The target was a protease propeptide/inhibitor from Saccharomycetales.

Target sequence: MSQPSKSSFIFRCKESTGDEELSKLKQDVVGKGGTITHEYTLFKGFAATLPEDSVTALEEHPHIEAVEKDQEVKIQ

Starting minibinder sequence: SLKFSEEEKKIAEKIFEKRFEETMKEIREFLEKHLSEEEIEKVEGMFYEKGEKAVEEILSQGHRGFYTLMRSFMRTLIDIARRAVEKAQ

All structures and binding outcomes described here were computed, and none was measured.

The binder received the mutation Ser72→Lys, and the predicted outcome was a steep decline in binding. Ser72, on the third helix, had rested against the target's Phe43, whereas the mutant could not be placed on the target with confidence. A lysine here would probably bring its charge close to both that aromatic ring and the target's Arg12. The starting design remained the running best.

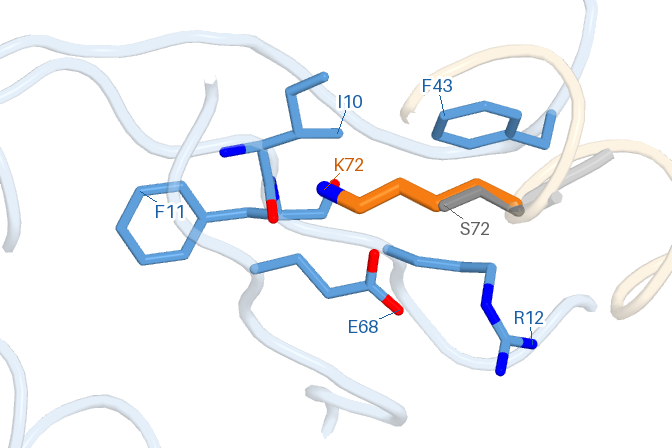
Ser72→Lys laid onto the earlier pose near target Ile10, Arg12, Phe43 and Glu68, with the old side chain gray, the new one orange and target residues blue. Dashes in these pictures mark polar contacts in a single prediction; only those that persist from model to model count as bonds in the text.

Thr76→Arg, a turn farther along the helix, was predicted to weaken binding. Threonine had packed against the target's Glu15 and Phe43. Arginine kept those contacts and formed a salt bridge with Glu15, but it also pressed against the target's Arg12. Repulsion between the two arginines may have outweighed the new ion pair, and threonine was retained.

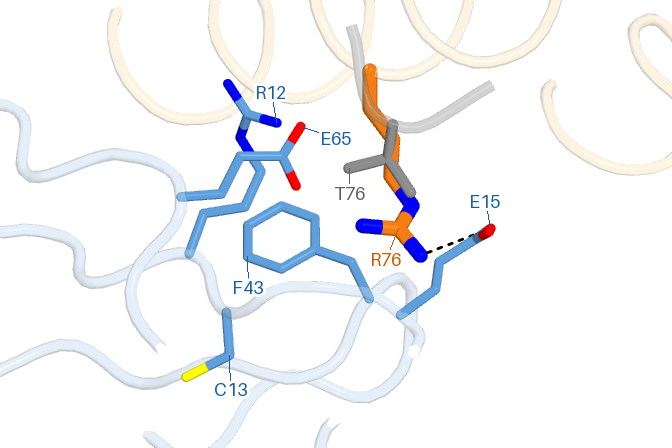
Thr76→Arg, shown with target Arg12, Glu15, Phe43 and Glu65.

Following Phe73→Ile in the binder's third helix, the modelled complex was less stable. Isoleucine touched the target's Leu42, as phenylalanine had, and reached Phe43 as well. However, the binder's Ile58 lost its packing on Leu42, and its Glu57 lost a hydrogen bond to that residue's backbone. The larger ring may have helped to seat Leu42 against the second helix, and it stayed.

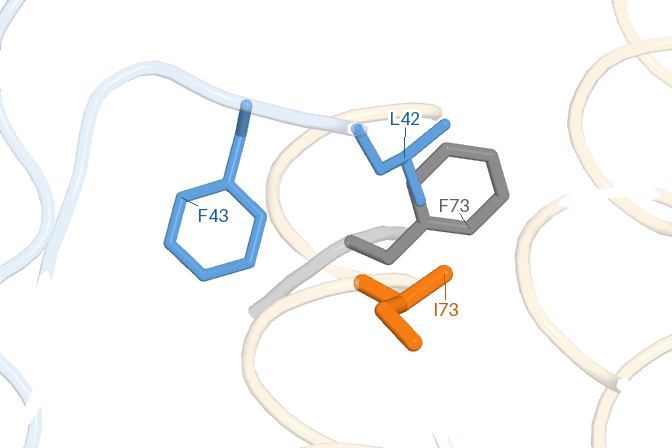
Position 73 of the binder in Phe73→Ile, beside target Leu42 and Phe43.

Versus the running best, Gly65→Lys was expected to bind worse. This glycine, in the loop before the binder's third helix, had made a backbone hydrogen bond to the target's Asp70. Lysine replaced it with packing and a salt bridge to the same aspartate. The exchange was not kept, and it suggested that the close backbone approach allowed by glycine was worth more than a flexible ion pair.

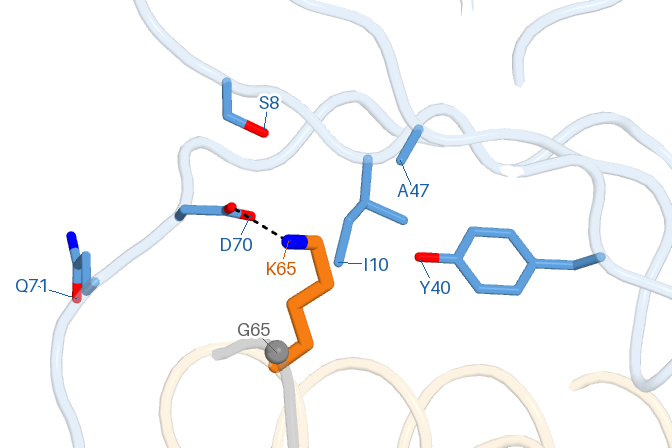
Gly65→Lys, with target Ile10, Tyr40, Asp70 and Gln71 among the surrounding residues.

The computed verdict on the binder's Glu57→Tyr mutant was strongly detrimental. From the second helix, Glu57 had packed along the target's Tyr40, Thr41 and Leu42, hydrogen-bonding to the Thr41 side chain and to the backbone of Thr41 and Leu42. No reliable binding arrangement emerged with tyrosine. A carboxylate can accept several hydrogen bonds at once, an arrangement that a bulky phenol is unlikely to reproduce, and glutamate was retained.

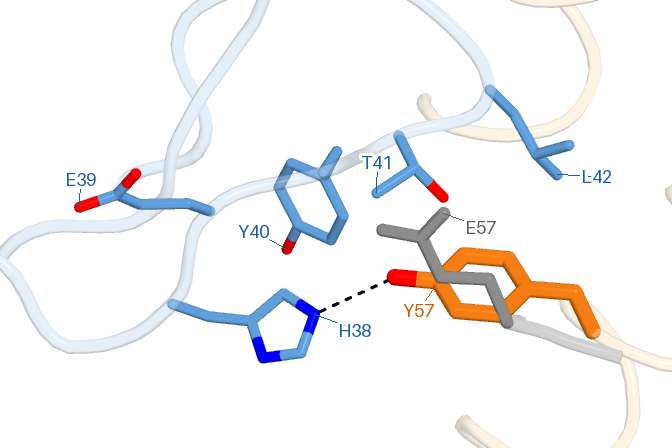
Glu57→Tyr alongside the target segment from His38 to Leu42.

Carrying Arg83→Leu, the predicted complex appeared about as stable as the running best. Arg83, late in the binder's third helix, had only grazed the target's Lys14, Glu15 and Glu65, and leucine merely brushed Glu15. The position seemed too peripheral for either charge or hydrophobicity to matter much. The mutation was not adopted.

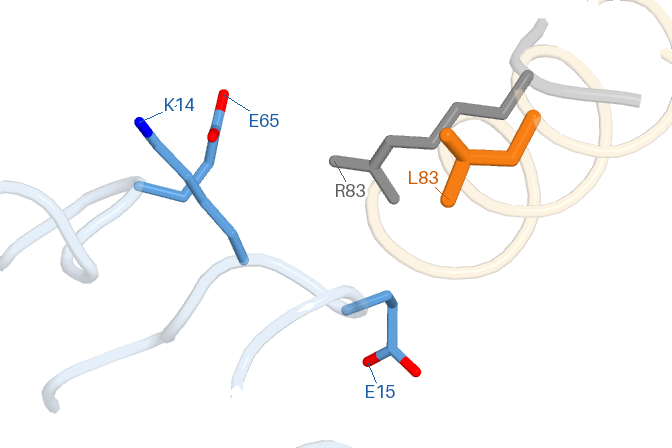
Arg83→Leu near target Lys14, Glu15 and Glu65.

The binder was given Glu57→Asn, and predicted binding fell sharply. The mutant had no dependable pose, so the hydrogen bonds to the target's Thr41 and Leu42 had no clear counterpart. Asparagine can form such bonds, but it is shorter than glutamate and uncharged. Polarity alone was apparently insufficient, and Glu57 stayed.

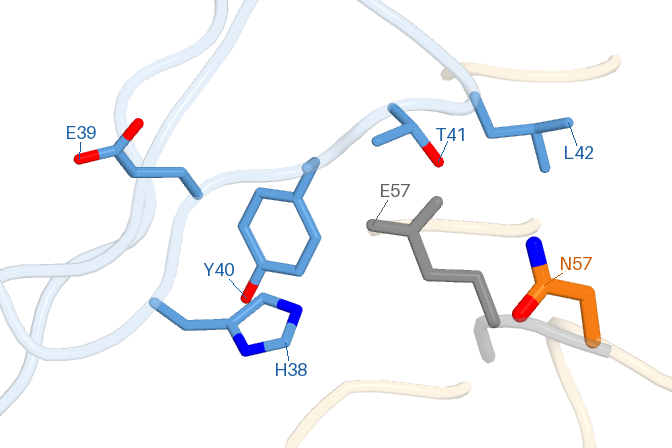
Glu57→Asn, shown with target His38, Glu39, Tyr40, Thr41 and Leu42.

Ser72→Leu in the binder was predicted to strengthen binding greatly. Where serine had touched only the target's Phe43, leucine packed against Ile10, Arg12, Phe43 and Glu68. The binder's Arg64 also gained a salt bridge to the target's Glu72. Leucine probably filled a hollow lined by hydrophobic residues and the aliphatic stems of charged ones, without introducing the charge that lysine had brought. This mutant became the running best.

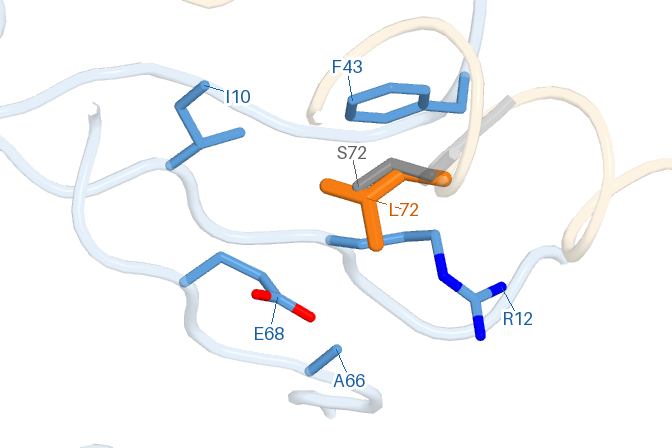
Ser72→Leu among target Ile10, Arg12, Phe43, Ala66 and Glu68.

After the binder's Phe73→Glu mutation, the computed complex was far less stable. The ring had packed on the target's Leu42, and with glutamate the binder's placement became uncertain. Together with the milder loss from isoleucine, this suggested that the position needed hydrophobic character above all, and preferably the size of phenylalanine. The running best was unchanged.

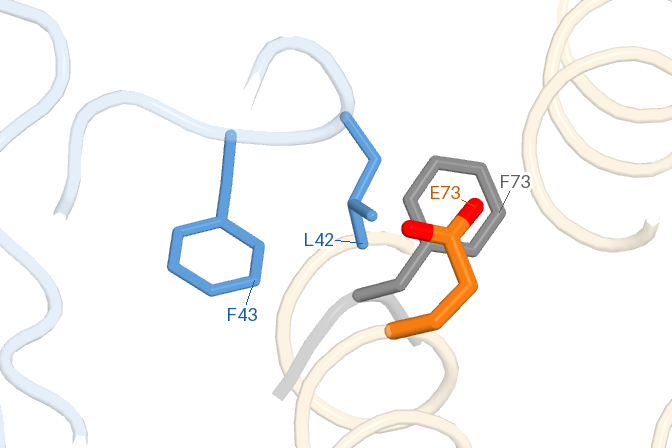
Phe73→Glu next to target Leu42 and Phe43.

Compared with the running best, Ala12→Gly was predicted to bind about equally well. Both residues, in the binder's first helix, made only glancing contact with the target's Ile75. Removing the methyl group therefore seemed to cost little at the interface, and alanine was left in place.

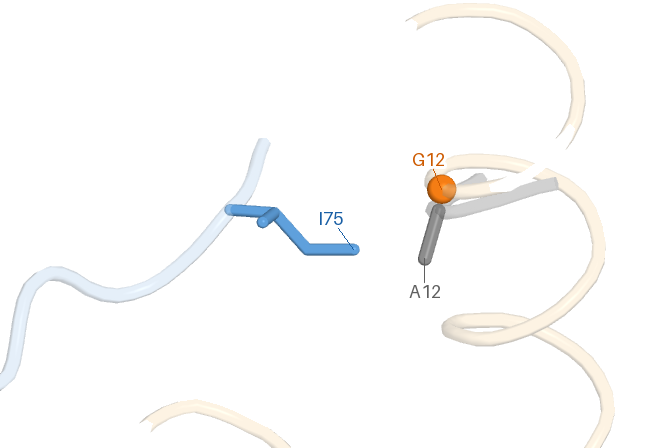
Ala12→Gly in the vicinity of target Ile75.

The Ile58→Glu mutant of the binder was computed to be severely detrimental. Ile58 had packed on the target's Leu42 from the second helix, and the mutant yielded no trustworthy pose. As at binder position 73, a carboxylate beside this leucine would probably give up water without finding a polar partner. Isoleucine was kept.

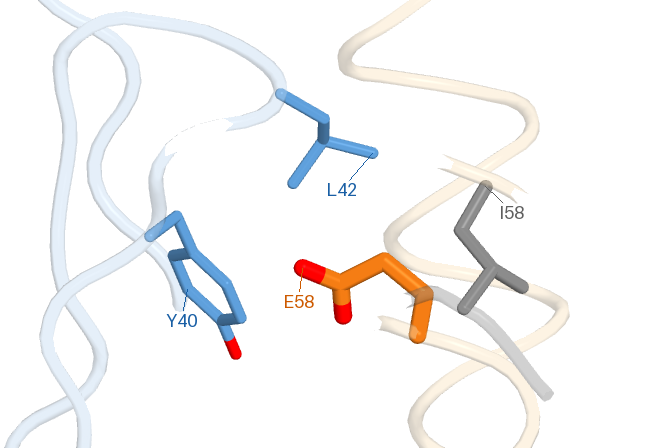
Ile58→Glu laid onto the earlier design's pose, with target Tyr40 and Leu42.

With His63→Leu, the modelled complex appeared less stable than the running best. Histidine, in the binder's loop before the third helix, had lain against the target's Lys74. Leucine packed instead on the target's Val73 and Ile75, and the salt bridge from binder Arg64 to target Glu72 disappeared. The new hydrophobic contacts may have come at the expense of the loop's fit, and the mutation was set aside.

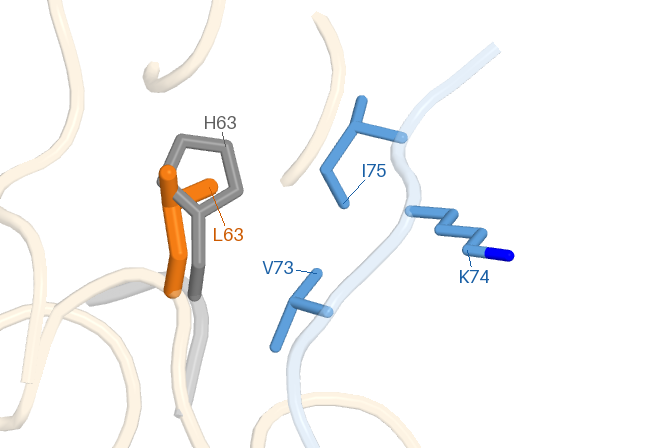
His63→Leu beside target Val73, Lys74 and Ile75.

The mutation Glu57→Lys was made in the binder, and the predicted result was a large loss of binding. No convincing pose replaced the one in which glutamate had engaged the target's Tyr40, Thr41 and Leu42. Lysine donates hydrogen bonds, whereas backbone NH groups require an acceptor. Tyrosine, asparagine and lysine thus all pointed to a need for both the reach and the carboxylate of glutamate, which was again retained.

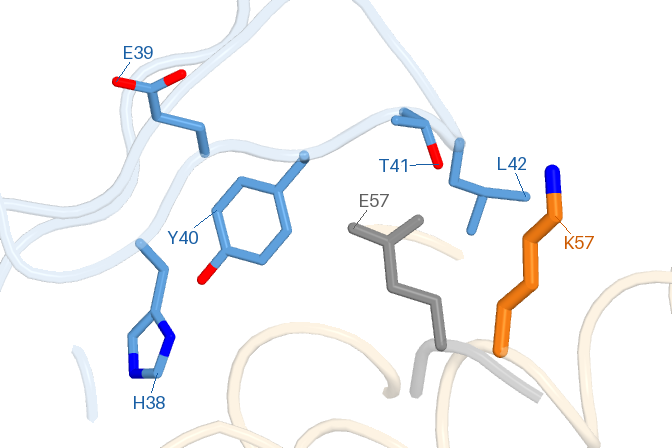
Glu57→Lys facing target residues His38 through Leu42.

Gln61→Leu, on the binder's second helix, was predicted to strengthen binding. Glutamine had hydrogen-bonded to the target's His38 in the starting design but only packed against it in the running best. Leucine contacted both His38 and Tyr40, and probably suited those rings better than a polar amide did. The binder's Glu57 also gained a hydrogen bond to His38, while its Arg64 traded the salt bridge with target Glu72 for a hydrogen bond to the backbone of target Asp70. Leu61 joined Leu72 in the new running best.

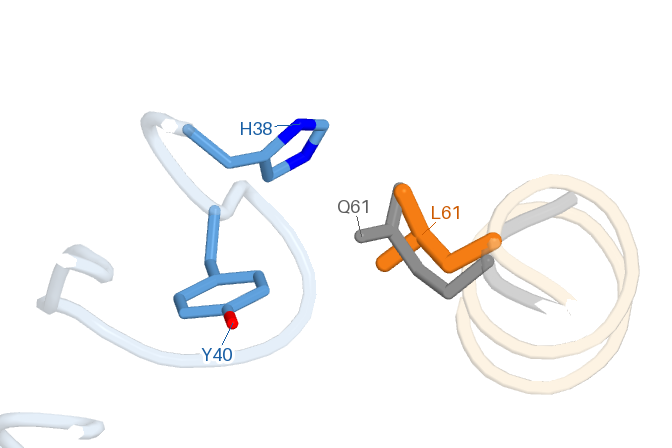
Gln61→Leu with target His38 and Tyr40.

Following His63→Asp in the binder, the predicted complex was less stable. Histidine now packed on the target's Glu72 and Lys74, whereas aspartate scarcely reached Glu72 and Val73. The binder's Leu2 also lost contact with that glutamate. Since neither leucine nor aspartate preserved the packing on Lys74, the imidazole ring seemed the better fit for this stretch, and it was kept.

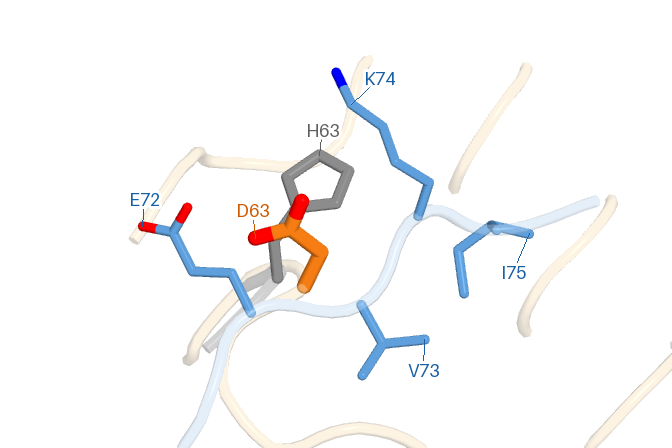
His63→Asp along target Glu72, Val73, Lys74 and Ile75.

Versus the running best, the binder's Arg75→Asp mutant was expected to bind better. This third-helix arginine had formed a salt bridge with the target's Glu68 in the starting design, but by now it only skimmed the target's Arg12. Aspartate was similarly distant, and the hydrogen bond from binder Glu57 to target His38 was lost, so direct contacts did not explain the gain. Replacing a positive charge with a negative one near Arg12 may have helped at longer range. The mutation was carried into the running best.

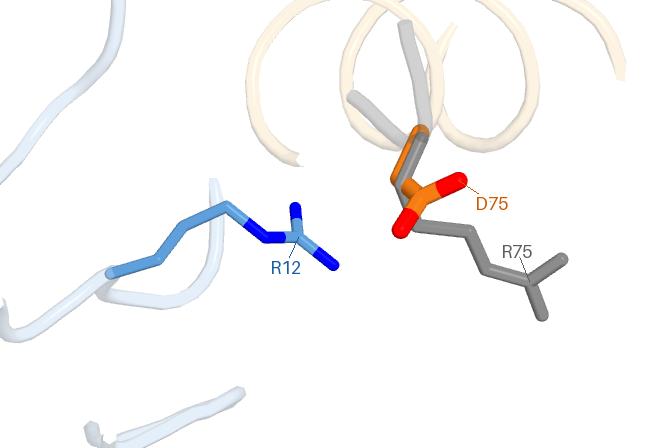
Arg75→Asp near target Arg12.

The computed verdict on Arg64→Lys was essentially neutral. In the binder's loop, arginine had packed against the target's Asp70 and formed a salt bridge with it, while lysine kept only the packing. That ion pair apparently contributed little, consistent with the way Arg64 had changed partners between designs. Arginine was retained.

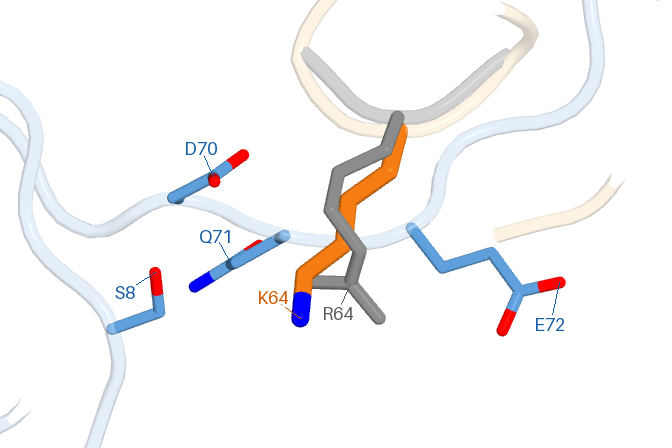
Arg64→Lys with target Ser8, Asp70, Gln71 and Glu72.

The best design overall carried Gln61→Leu/Ser72→Leu/Arg75→Asp. Its interface was modelled with confidence, and it was predicted to bind far better than the starting design.

Final sequence: SLKFSEEEKKIAEKIFEKRFEETMKEIREFLEKHLSEEEIEKVEGMFYEKGEKAVEEILSLGHRGFYTLMRLFMDTLIDIARRAVEKAQ

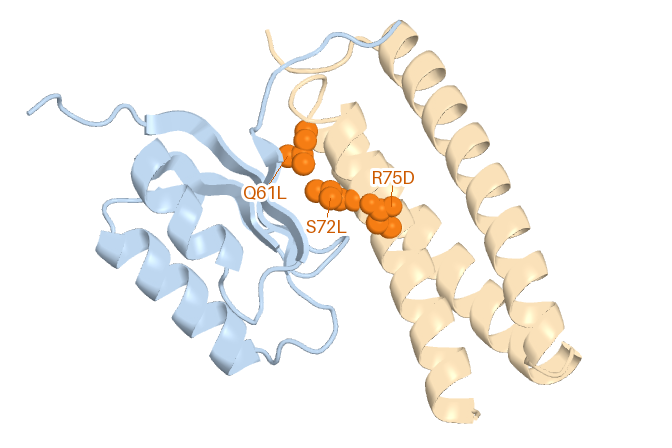
The final complex, with the target pale blue, the binder pale orange and the side chains that differ from the start as orange spheres.

The predictions favored a binder that gripped the target's Tyr40–Phe43 loop through both hydrogen bonds and hydrophobic packing. On the binder, this meant glutamate at 57 to engage Thr41 and the loop backbone, with isoleucine at 58 and phenylalanine at 73 against Leu42. Leucine at 72, facing the target's Ile10 and Phe43, gave the largest predicted gain, and leucine at 61 added packing on the target's His38 and Tyr40. In the binder's own loop, histidine at 63 and glycine at 65 were preferred to the alternatives tried, while positions 12, 64 and 83 tolerated the substitutions made.

Around the target's Arg12, the predictions favored threonine at binder position 76 and aspartate at 75, and they disfavored positive side chains at 72, 75 and 76. They also argued against replacing the binder's Glu57, against putting a carboxylate in place of the hydrophobic residues on the target's Leu42, and against gaining a salt bridge at the cost of a backbone hydrogen bond or a nearby clash of like charges.